Mutants of a minibinder against a bacterial phage tail collar domain-containing protein

The starting design was an 89-residue minibinder that rested its first helix and first strand against a bacterial phage tail collar domain-containing protein. All structures and outcomes described here were predicted by computation, and none was tested experimentally.

Target sequence: MEPLLGQIVLFSGNFAPRGWAFCNGQLLDIASNEALFAILGTTYGGDGHTSFRLPDLRGRVPMHAGDGPGLTPRRLGEQTGSERRNGSTVEQLELQGSVAGQNMAPQPNRFGTSDDNMQPTLCMNYVIALKGTFPSRN

Starting binder sequence: SDYDEIKLTDKELESYGELLIRNLTKKLGVEVKFILVEKDGNNLFPEFKDEEENLYMLKYNLKDKGTAKIYKYEDGEPIYRDILYIEQQ

This is the structural model for those sequences.
Amino acid sequence: MEPLLGQIVLFSGNFAPRGWAFCNGQLLDIASNEALFAILGTTYGGDGHTSFRLPDLRGRVPMHAGDGPGLTPRRLGEQTGSERRNGSTVEQLELQGSVAGQNMAPQPNRFGTSDDNMQPTLCMNYVIALKGTFPSRN
Amino acid sequence: SDYDEIKLTDKELESYGELLIRNLTKKLGVEVKFILVEKDGNNLFPEFKDEEENLYMLKYNLKDKGTAKIYKYEDGEPIYRDILYIEQQ
């Protein structure tokens, strides 16, 4: 089945299939990509006059936009979240170093501690269709 | 880590596209159209198409602005073809 123009899918290969591009935030010329621009607009960047951008999913997970019950409203194209939970690591090191005692016990496992805000993940590729059937609105 | 990464505005990125179109047109002897550009660190990977629908990709490093590598897509794969010497007008 032919893809919808602007469709994004997970792809396990290390290349973008013909007619697709990685979601790497590329800047596209509007005059050369008018149909795709009609779908994406400047949602992911660009000036909307000469250029626009594809989504950039490098290092990011997608999230459904909208106003989920009891959740923060999320708009299409929004980038949010942090790789780190905690504040200053320097403050943690200073507190450890300022503790008076016989031998200052370094904290040898500070790397990989709880200031990492990453759940277990598997990196795969997202590709977006640059060619395909134009999706109609109802 | 790329804290020395050169940041470009959209307009600056378009300006590099224009520079590379002029140089590529001169090298190939045919008119090319800009399609897209990916920036990855200090490397730019613009794509261009000629009137015969041949697709080209360049690799251009923002910290070594004198040259770019020319690739031509053959059966969906970018194949290295030549080096492009850049006139920086």
């Amino acid at each position: 089945m032919e893809p919808l123009l602007g469709q994004i899918v997970l792809f396990s290969g290390n290349f973008a299939p013909r007619g697709w591009a990685f979601c790497n935030g590329q800047l596209l010329d509007i005059a050369s990509n008018e149909a795709l621009f009609a779908i994406l607009g400047t949602t992911y960047g660009g000036d909307g006059h000469t250029s626009f951008r594809l989504p950039d999913l490098r290092g990011r997970v997608p999230m459904h936009a909208g106003d989920g019950p009891g959740l923060t409203p999320r708009r299409l194209g929004e980038q949010t979240g942090s790789e780190r939970r905690n504040g200053s690591t320097v403050e943690q090191l200073e507190l450890q170093g300022s503790v008076a005692g016989q031998n200052m016990a370094p904290q040898p496992n500070r790397f990989g501690t709880s200031d990492d805000n990453m759940q277990p993940t598997l990196c795969m590729n997202y590709v977006i269709a640059l060619k395909g059937t134009f999706p109609s609105r109802n | 880590s790329d804290y020395d990464e050169i940041k470009l505005t959209d307009k600056e990125l378009e300006s590099y596209g224009e520079l590379l179109i002029r140089n590529l047109t001169k090298k190939l002897g045919v008119e090319v159209k800009f399609i897209l550009v990916e920036k990855d660190g200090n490397n730019l990977f613009p794509e261009f198409k000629d009137e015969e629908e041949n697709l080209y990709m360049l690799k251009y490093n923002l910290k070594d602005k004198g040259t770019a590598k020319i690739y031509k897509y053959e059966d969906g794969e970018p194949i290295y073809r030549d080096i492009l010497y850049i006139e920086q007008q």

Along the binder's first strand, Ile35 and Val37 formed backbone hydrogen bonds with the backbones of target Asp29 and Leu27, while binder Phe34, Leu36 and Glu38 lay against the adjoining surface. From the helix, Asp10 and Lys11 formed salt bridges with target Arg53 and Asp47, Leu13 touched target Leu27, and Glu14 reached target Thr50 and Ser51. Lys49, on the binder's second strand, sat near target Lys131. Each mutant was made from the best design so far and compared with it.

The first mutant, Val37Tyr, changed the strand residue whose backbone paired with target Leu27. This variant was predicted to bind far worse. It could not be placed reliably on the target, so its contacts were unknown, but the large ring may not have fitted beside the paired strands.

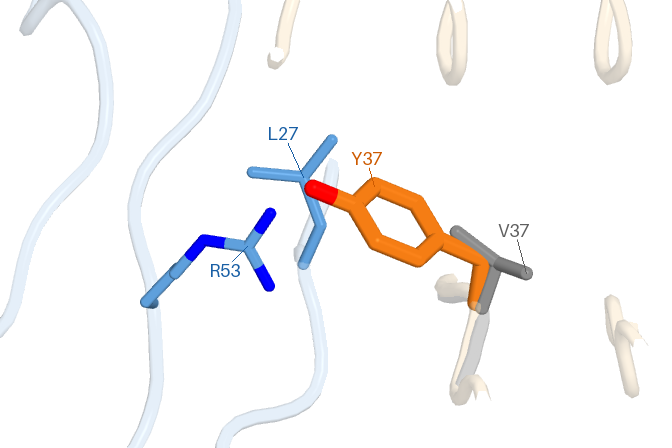
Val37Tyr is overlaid on the earlier design's pose near target Leu27 and Arg53, with the old side chain in gray, the new one in orange and target residues in blue. Only one of the repeated predictions is pictured each time, with dashes for its possible hydrogen bonds; the description keeps to bonds found in a majority of the models.

Glu14Pro/Leu36Gln replaced a helix residue that hydrogen-bonded to target Thr50 and Ser51 and a strand residue that rested on target Leu28. The pair greatly weakened predicted affinity, and no dependable binding arrangement emerged. Proline could have distorted the helix and glutamine could have spoiled a hydrophobic contact, but their effects were not separated.

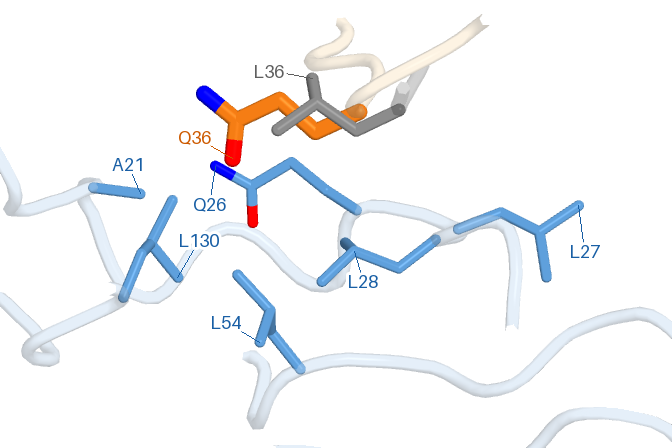
Leu36Gln is overlaid on the earlier design's pose among target Ala21, Gln26, Leu27, Leu28, Leu54 and Leu130.

Asp10Glu/Leu13Trp enlarged the helix residues that met target Arg53 and Leu27, respectively. Carrying both mutations, the binder was severely impaired in modelled binding. Its position on the target became uncertain, perhaps through crowding by tryptophan, a displaced salt bridge, or both.

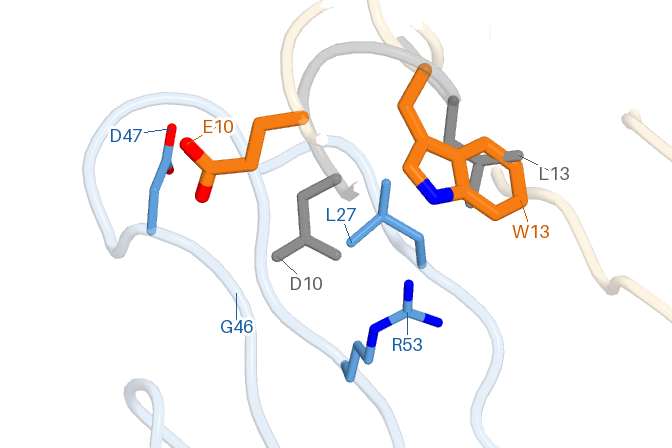
Asp10Glu/Leu13Trp is overlaid on the earlier design's pose beside target Leu27, Gly46, Asp47 and Arg53.

Leu13Pro altered only the helix residue lying against target Leu27. In predicted binding, it made the binder far inferior to the starting design. Again there was no trustworthy placement. Proline lacks the amide hydrogen used in helical hydrogen bonding, so it may have disturbed the helix as well as removing the leucine contact.

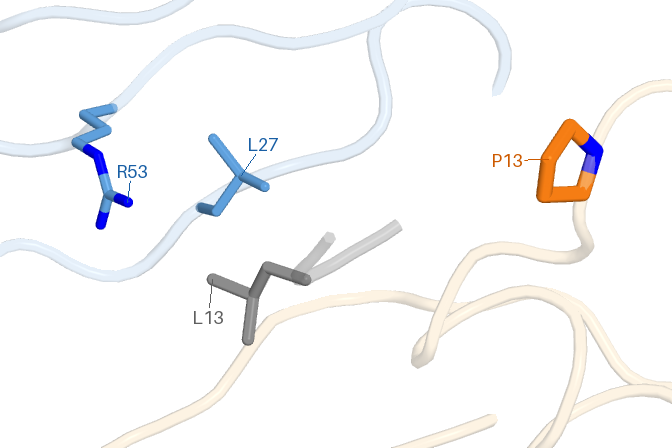
Leu13Pro is overlaid on the earlier design's pose near target Leu27 and Arg53.

Glu14Tyr replaced the glutamate that bonded to target Thr50 and Ser51 and lay close to the similarly charged target Asp47. This variant was predicted to bind far better and became the best design so far. The tyrosine lay across target Leu27, Asp29, Thr50 and Ser51 and hydrogen-bonded to Asp29. Binder Asp10 also gained a hydrogen bond to the backbone of target Gly46, and binder Val37 settled against target Leu27. The gain probably came from exchanging charge repulsion for a broad ring with a polar tip, suited to this partly hydrophobic, partly polar patch.

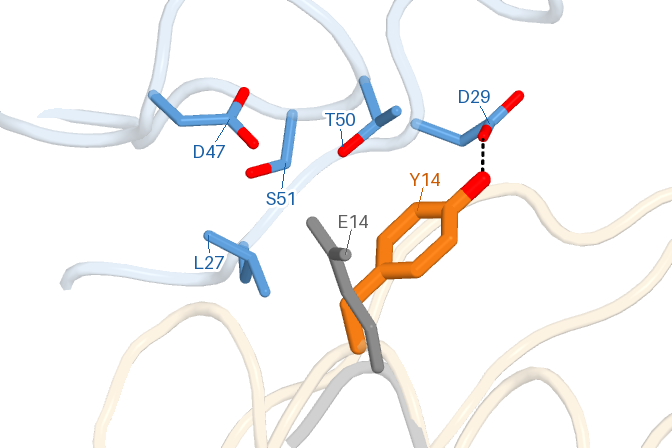
Glu14Tyr is shown with target Leu27, Asp29, Asp47, Thr50 and Ser51.

Val37Ile/Glu52Lys changed the strand residue on target Leu27 and a loop residue with no persistent target contact. The pair left computed affinity about as it was and was not kept. Isoleucine reproduced the contacts of valine, and lysine found no stable partner, which plausibly explained the similarity.

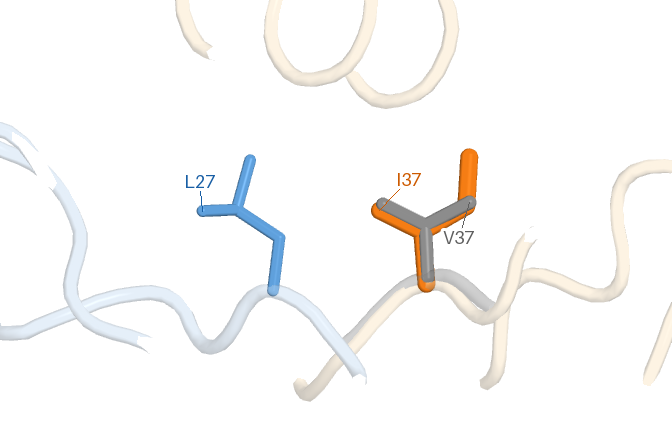
Val37Ile is shown beside target Leu27.

Tyr14Val put a small branched side chain in place of the ring spanning target Leu27, Asp29, Thr50 and Ser51. With this mutation, predicted binding was greatly impaired. Valine only grazed target Leu27, and binder Asp10 lost its bond to target Gly46. The side chain was apparently too short to cover the patch.

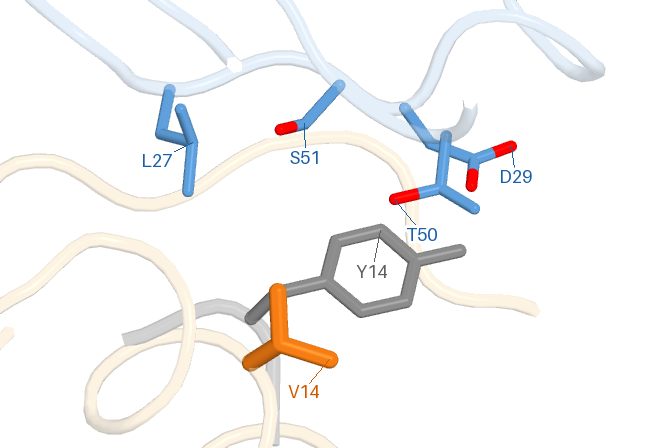
Tyr14Val is shown with target Leu27, Asp29, Thr50 and Ser51.

Lys49Glu reversed the charge of the second-strand residue near target Lys131. In modelled binding, the mutant was superior to the best design so far, and the mutation was carried forward with Glu14Tyr. The glutamate formed a salt bridge with target Lys131, so the likely benefit was a repulsion turned into an attraction.

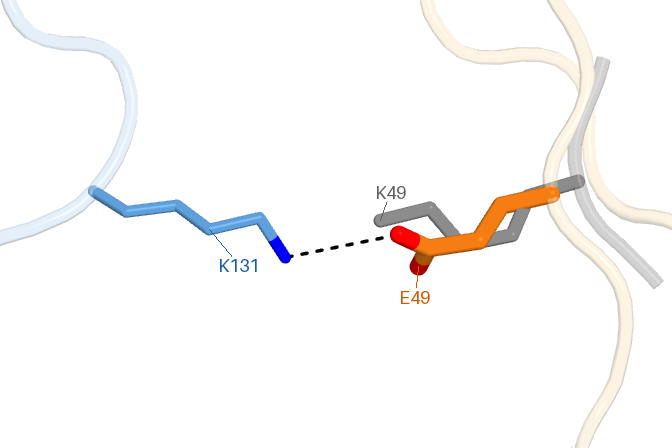
Lys49Glu is shown beside target Lys131.

Phe34Trp enlarged a strand residue that leaned on target Asp29 and made a backbone hydrogen bond to target Ser32. The variant was predicted to bind worse. Tryptophan kept those contacts and binder Lys33 came to rest on target Ser32, but the backbone bond between binder Ile35 and target Asp29 was lost. The bigger ring may have pushed the strands out of alignment.

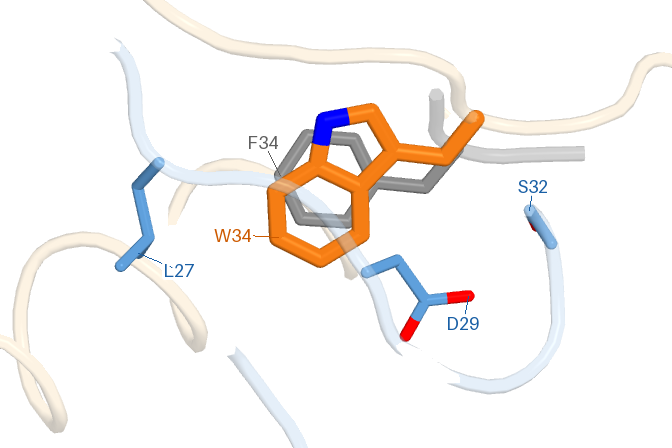
Phe34Trp is shown with target Leu27, Asp29 and Ser32.

Lys33Glu/Val37Ser changed a lysine that merely brushed target Ser32 and the valine that lay against target Leu27. Together they sharply reduced predicted affinity. The glutamate stayed marginal, while serine preserved the backbone bond to target Leu27 but no longer packed against it. Lost hydrophobic contact was a plausible cause, although the charge reversal could also have contributed.

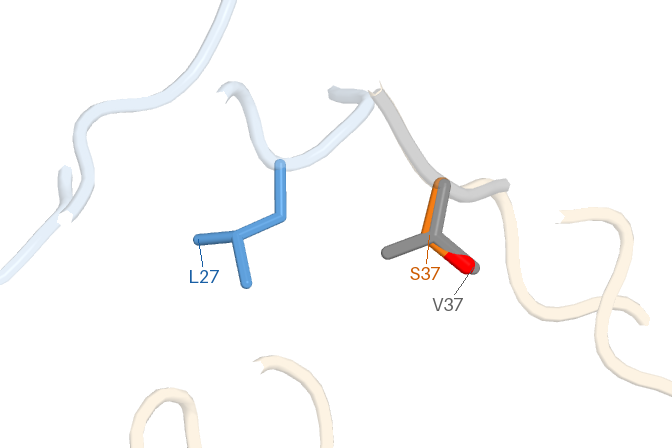
Val37Ser is shown beside target Leu27.

Asp10Glu, now alone, lengthened the residue that touched target Leu27 and formed a salt bridge with target Arg53. Carrying it, the binder was impaired in computed binding. Glutamate kept the salt bridge, pressed against target Gly46 and Arg53 and bonded to the Gly46 backbone, but left Leu27. The added contacts did not explain the decline; the shorter aspartate may simply have fitted with less strain.

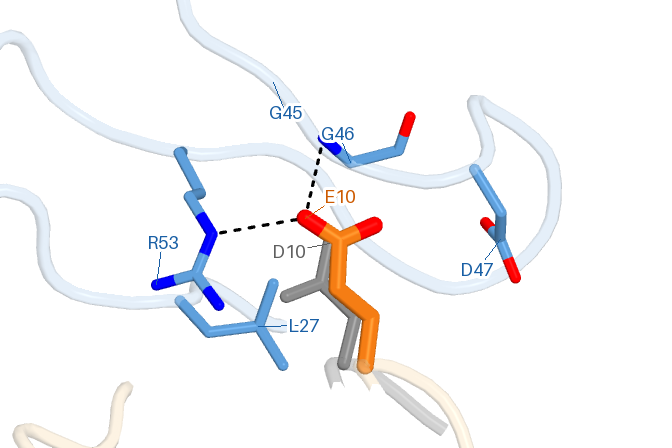
Asp10Glu is shown with target Leu27, Gly45, Gly46, Asp47 and Arg53.

Glu38Lys reversed the charge of a strand residue that hydrogen-bonded to target Asn24 and lay against Asn24 and Gln26. Its predicted binding was far inferior to that of the best design so far. Lysine retained only the contact with target Gln26. The missing hydrogen bond probably mattered, as may the placement of a positive charge near target Arg58.

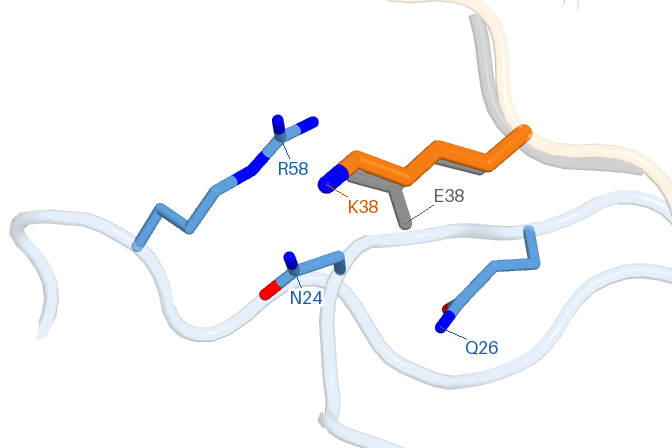
Glu38Lys is shown with target Asn24, Gln26 and Arg58.

Tyr14Arg exchanged the ring covering target Leu27, Asp29, Thr50 and Ser51 for a flexible, positively charged side chain. This variant was modelled as binding worse. Arginine formed a salt bridge with target Asp29 and touched Thr50, but gave up Leu27 and Ser51. The charge pair seemed to compensate only partly for the ring's packing.

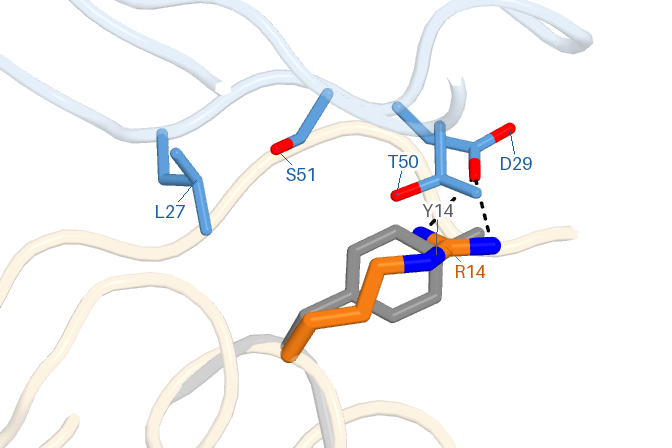
Tyr14Arg is shown with target Leu27, Asp29, Thr50 and Ser51.

Asp10Ile/Tyr14Phe removed the carboxylate paired with target Arg53 and the hydroxyl of the tyrosine bonded to target Asp29. The combination greatly weakened expected affinity. Isoleucine touched target Leu27 and Gly46, and phenylalanine touched target Leu27, Asp29 and Ser51, but the salt bridge and hydrogen bond were gone. Nonpolar contact apparently could not replace them, though neither mutation could be singled out.

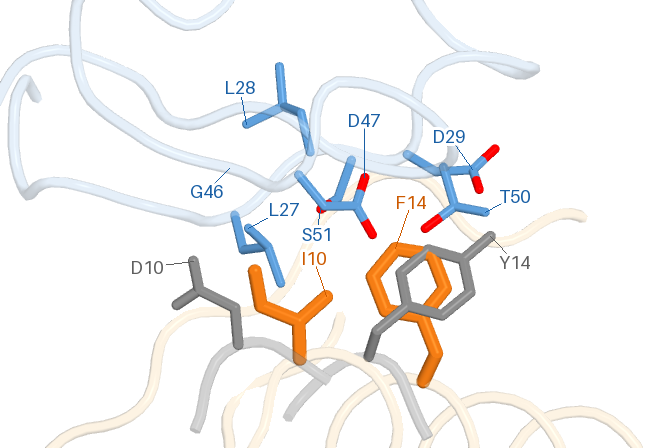
Asp10Ile/Tyr14Phe is shown with target Leu27, Leu28, Asp29, Gly46, Asp47, Thr50 and Ser51.

Phe34Tyr added a hydroxyl to the ring resting on target Asp29. With it, the binder was severely impaired in predicted binding. The contact with target Asp29 and the backbone bond to target Ser32 both persisted, so the contacts offered no explanation.

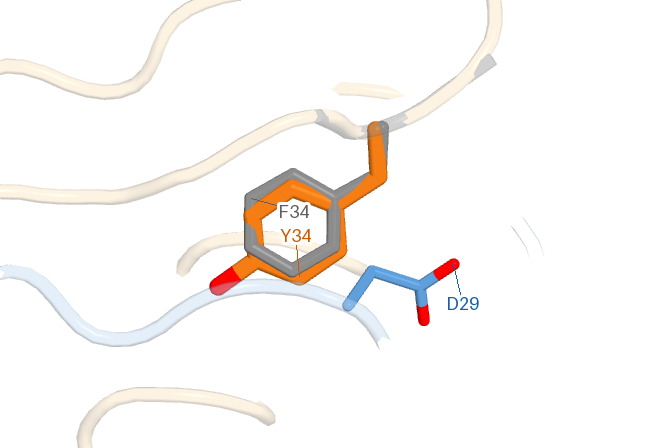
Phe34Tyr is shown beside target Asp29.

Leu13Tyr placed an aromatic ring at the helix position facing target Leu27. In computed binding, the mutant fell far below the best design so far. Tyrosine still touched Leu27, but its neighbours rearranged: binder Asp10 bonded to target Ser51 and approached the negative charge of target Asp47, and binder Tyr14 bonded to the backbone of target Thr50. The extra bulk may have shifted the helix into a less favorable position.

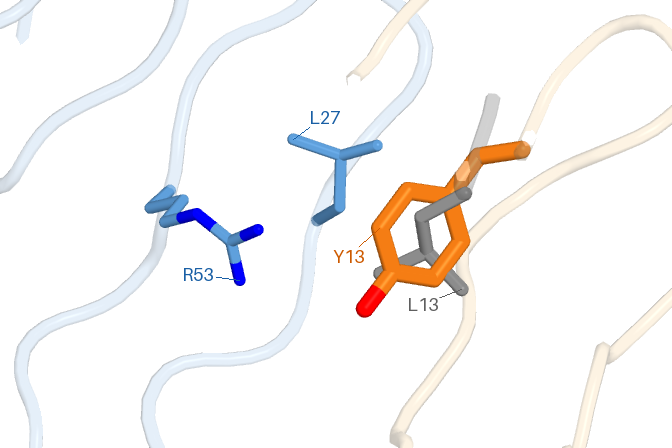
Leu13Tyr is shown with target Leu27 and Arg53.

Ile21Arg/Val37Ile changed a helix residue with no lasting target contact and the valine paired with target Leu27. This variant was predicted to bind better, and both mutations were kept. Arginine made no consistent contact with the target and isoleucine matched the contacts of valine, leaving the gain unexplained. Val37Ile had made little difference alongside Glu52Lys, which hinted at an indirect role for Ile21Arg, but neither was tested alone.

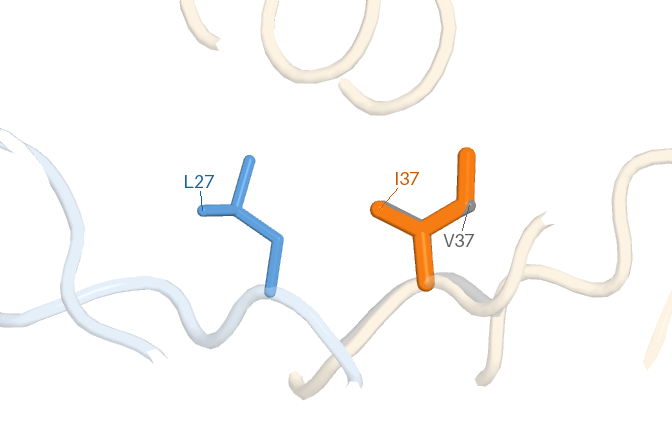
Val37Ile is shown against target Leu27.

The best design overall carried Glu14Tyr/Ile21Arg/Val37Ile/Lys49Glu and was predicted to bind far better than the starting design, with a confidently modelled interface. In that model, binder Glu38 also formed a salt bridge with target Arg58, binder Leu36 touched target Gln26 as well as Leu28, and binder Glu53 made a backbone hydrogen bond to target Arg18.

Final binder sequence: SDYDEIKLTDKELYSYGELLRRNLTKKLGVEVKFILIEKDGNNLFPEFEDEEENLYMLKYNLKDKGTAKIYKYEDGEPIYRDILYIEQQ

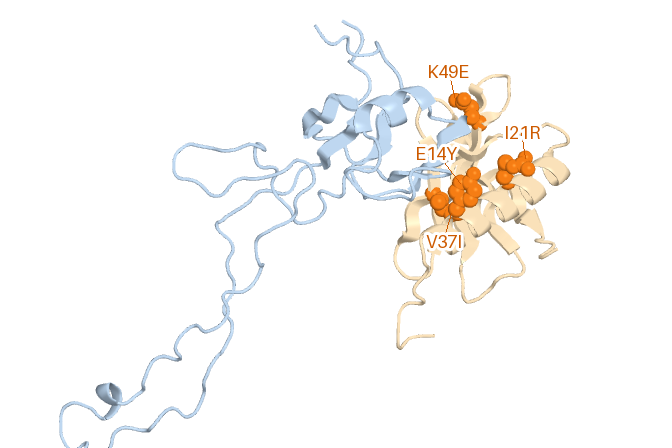
The whole final complex is shown with the target in pale blue, the binder in pale orange and the side chains that differ from the start as orange spheres.

Overall, the predictions favored a binder that paired a strand with the backbone of target Leu27 and Asp29, through binder positions 35 and 37, and gathered side chains around target Leu27. On that strand they favored phenylalanine at 34, valine or isoleucine at 37 and glutamate at 38, facing target Asn24 and Arg58; leucine at 36 was retained but never varied alone. On the helix they favored a short acid at 10 for target Arg53, leucine at 13, and tyrosine at 14, which combined broad packing with a hydrogen bond to target Asp29. An acid at binder position 49 suited target Lys131. They disfavored lysine at 38 or 49, larger rings at 34, aromatic bulk at 13 or 37, valine or arginine in place of tyrosine at 14, and proline in the contacting helix. On the weaker evidence of paired mutations, they also argued against polar side chains at 36 and 37 and against stripping the polar groups from positions 10 and 14.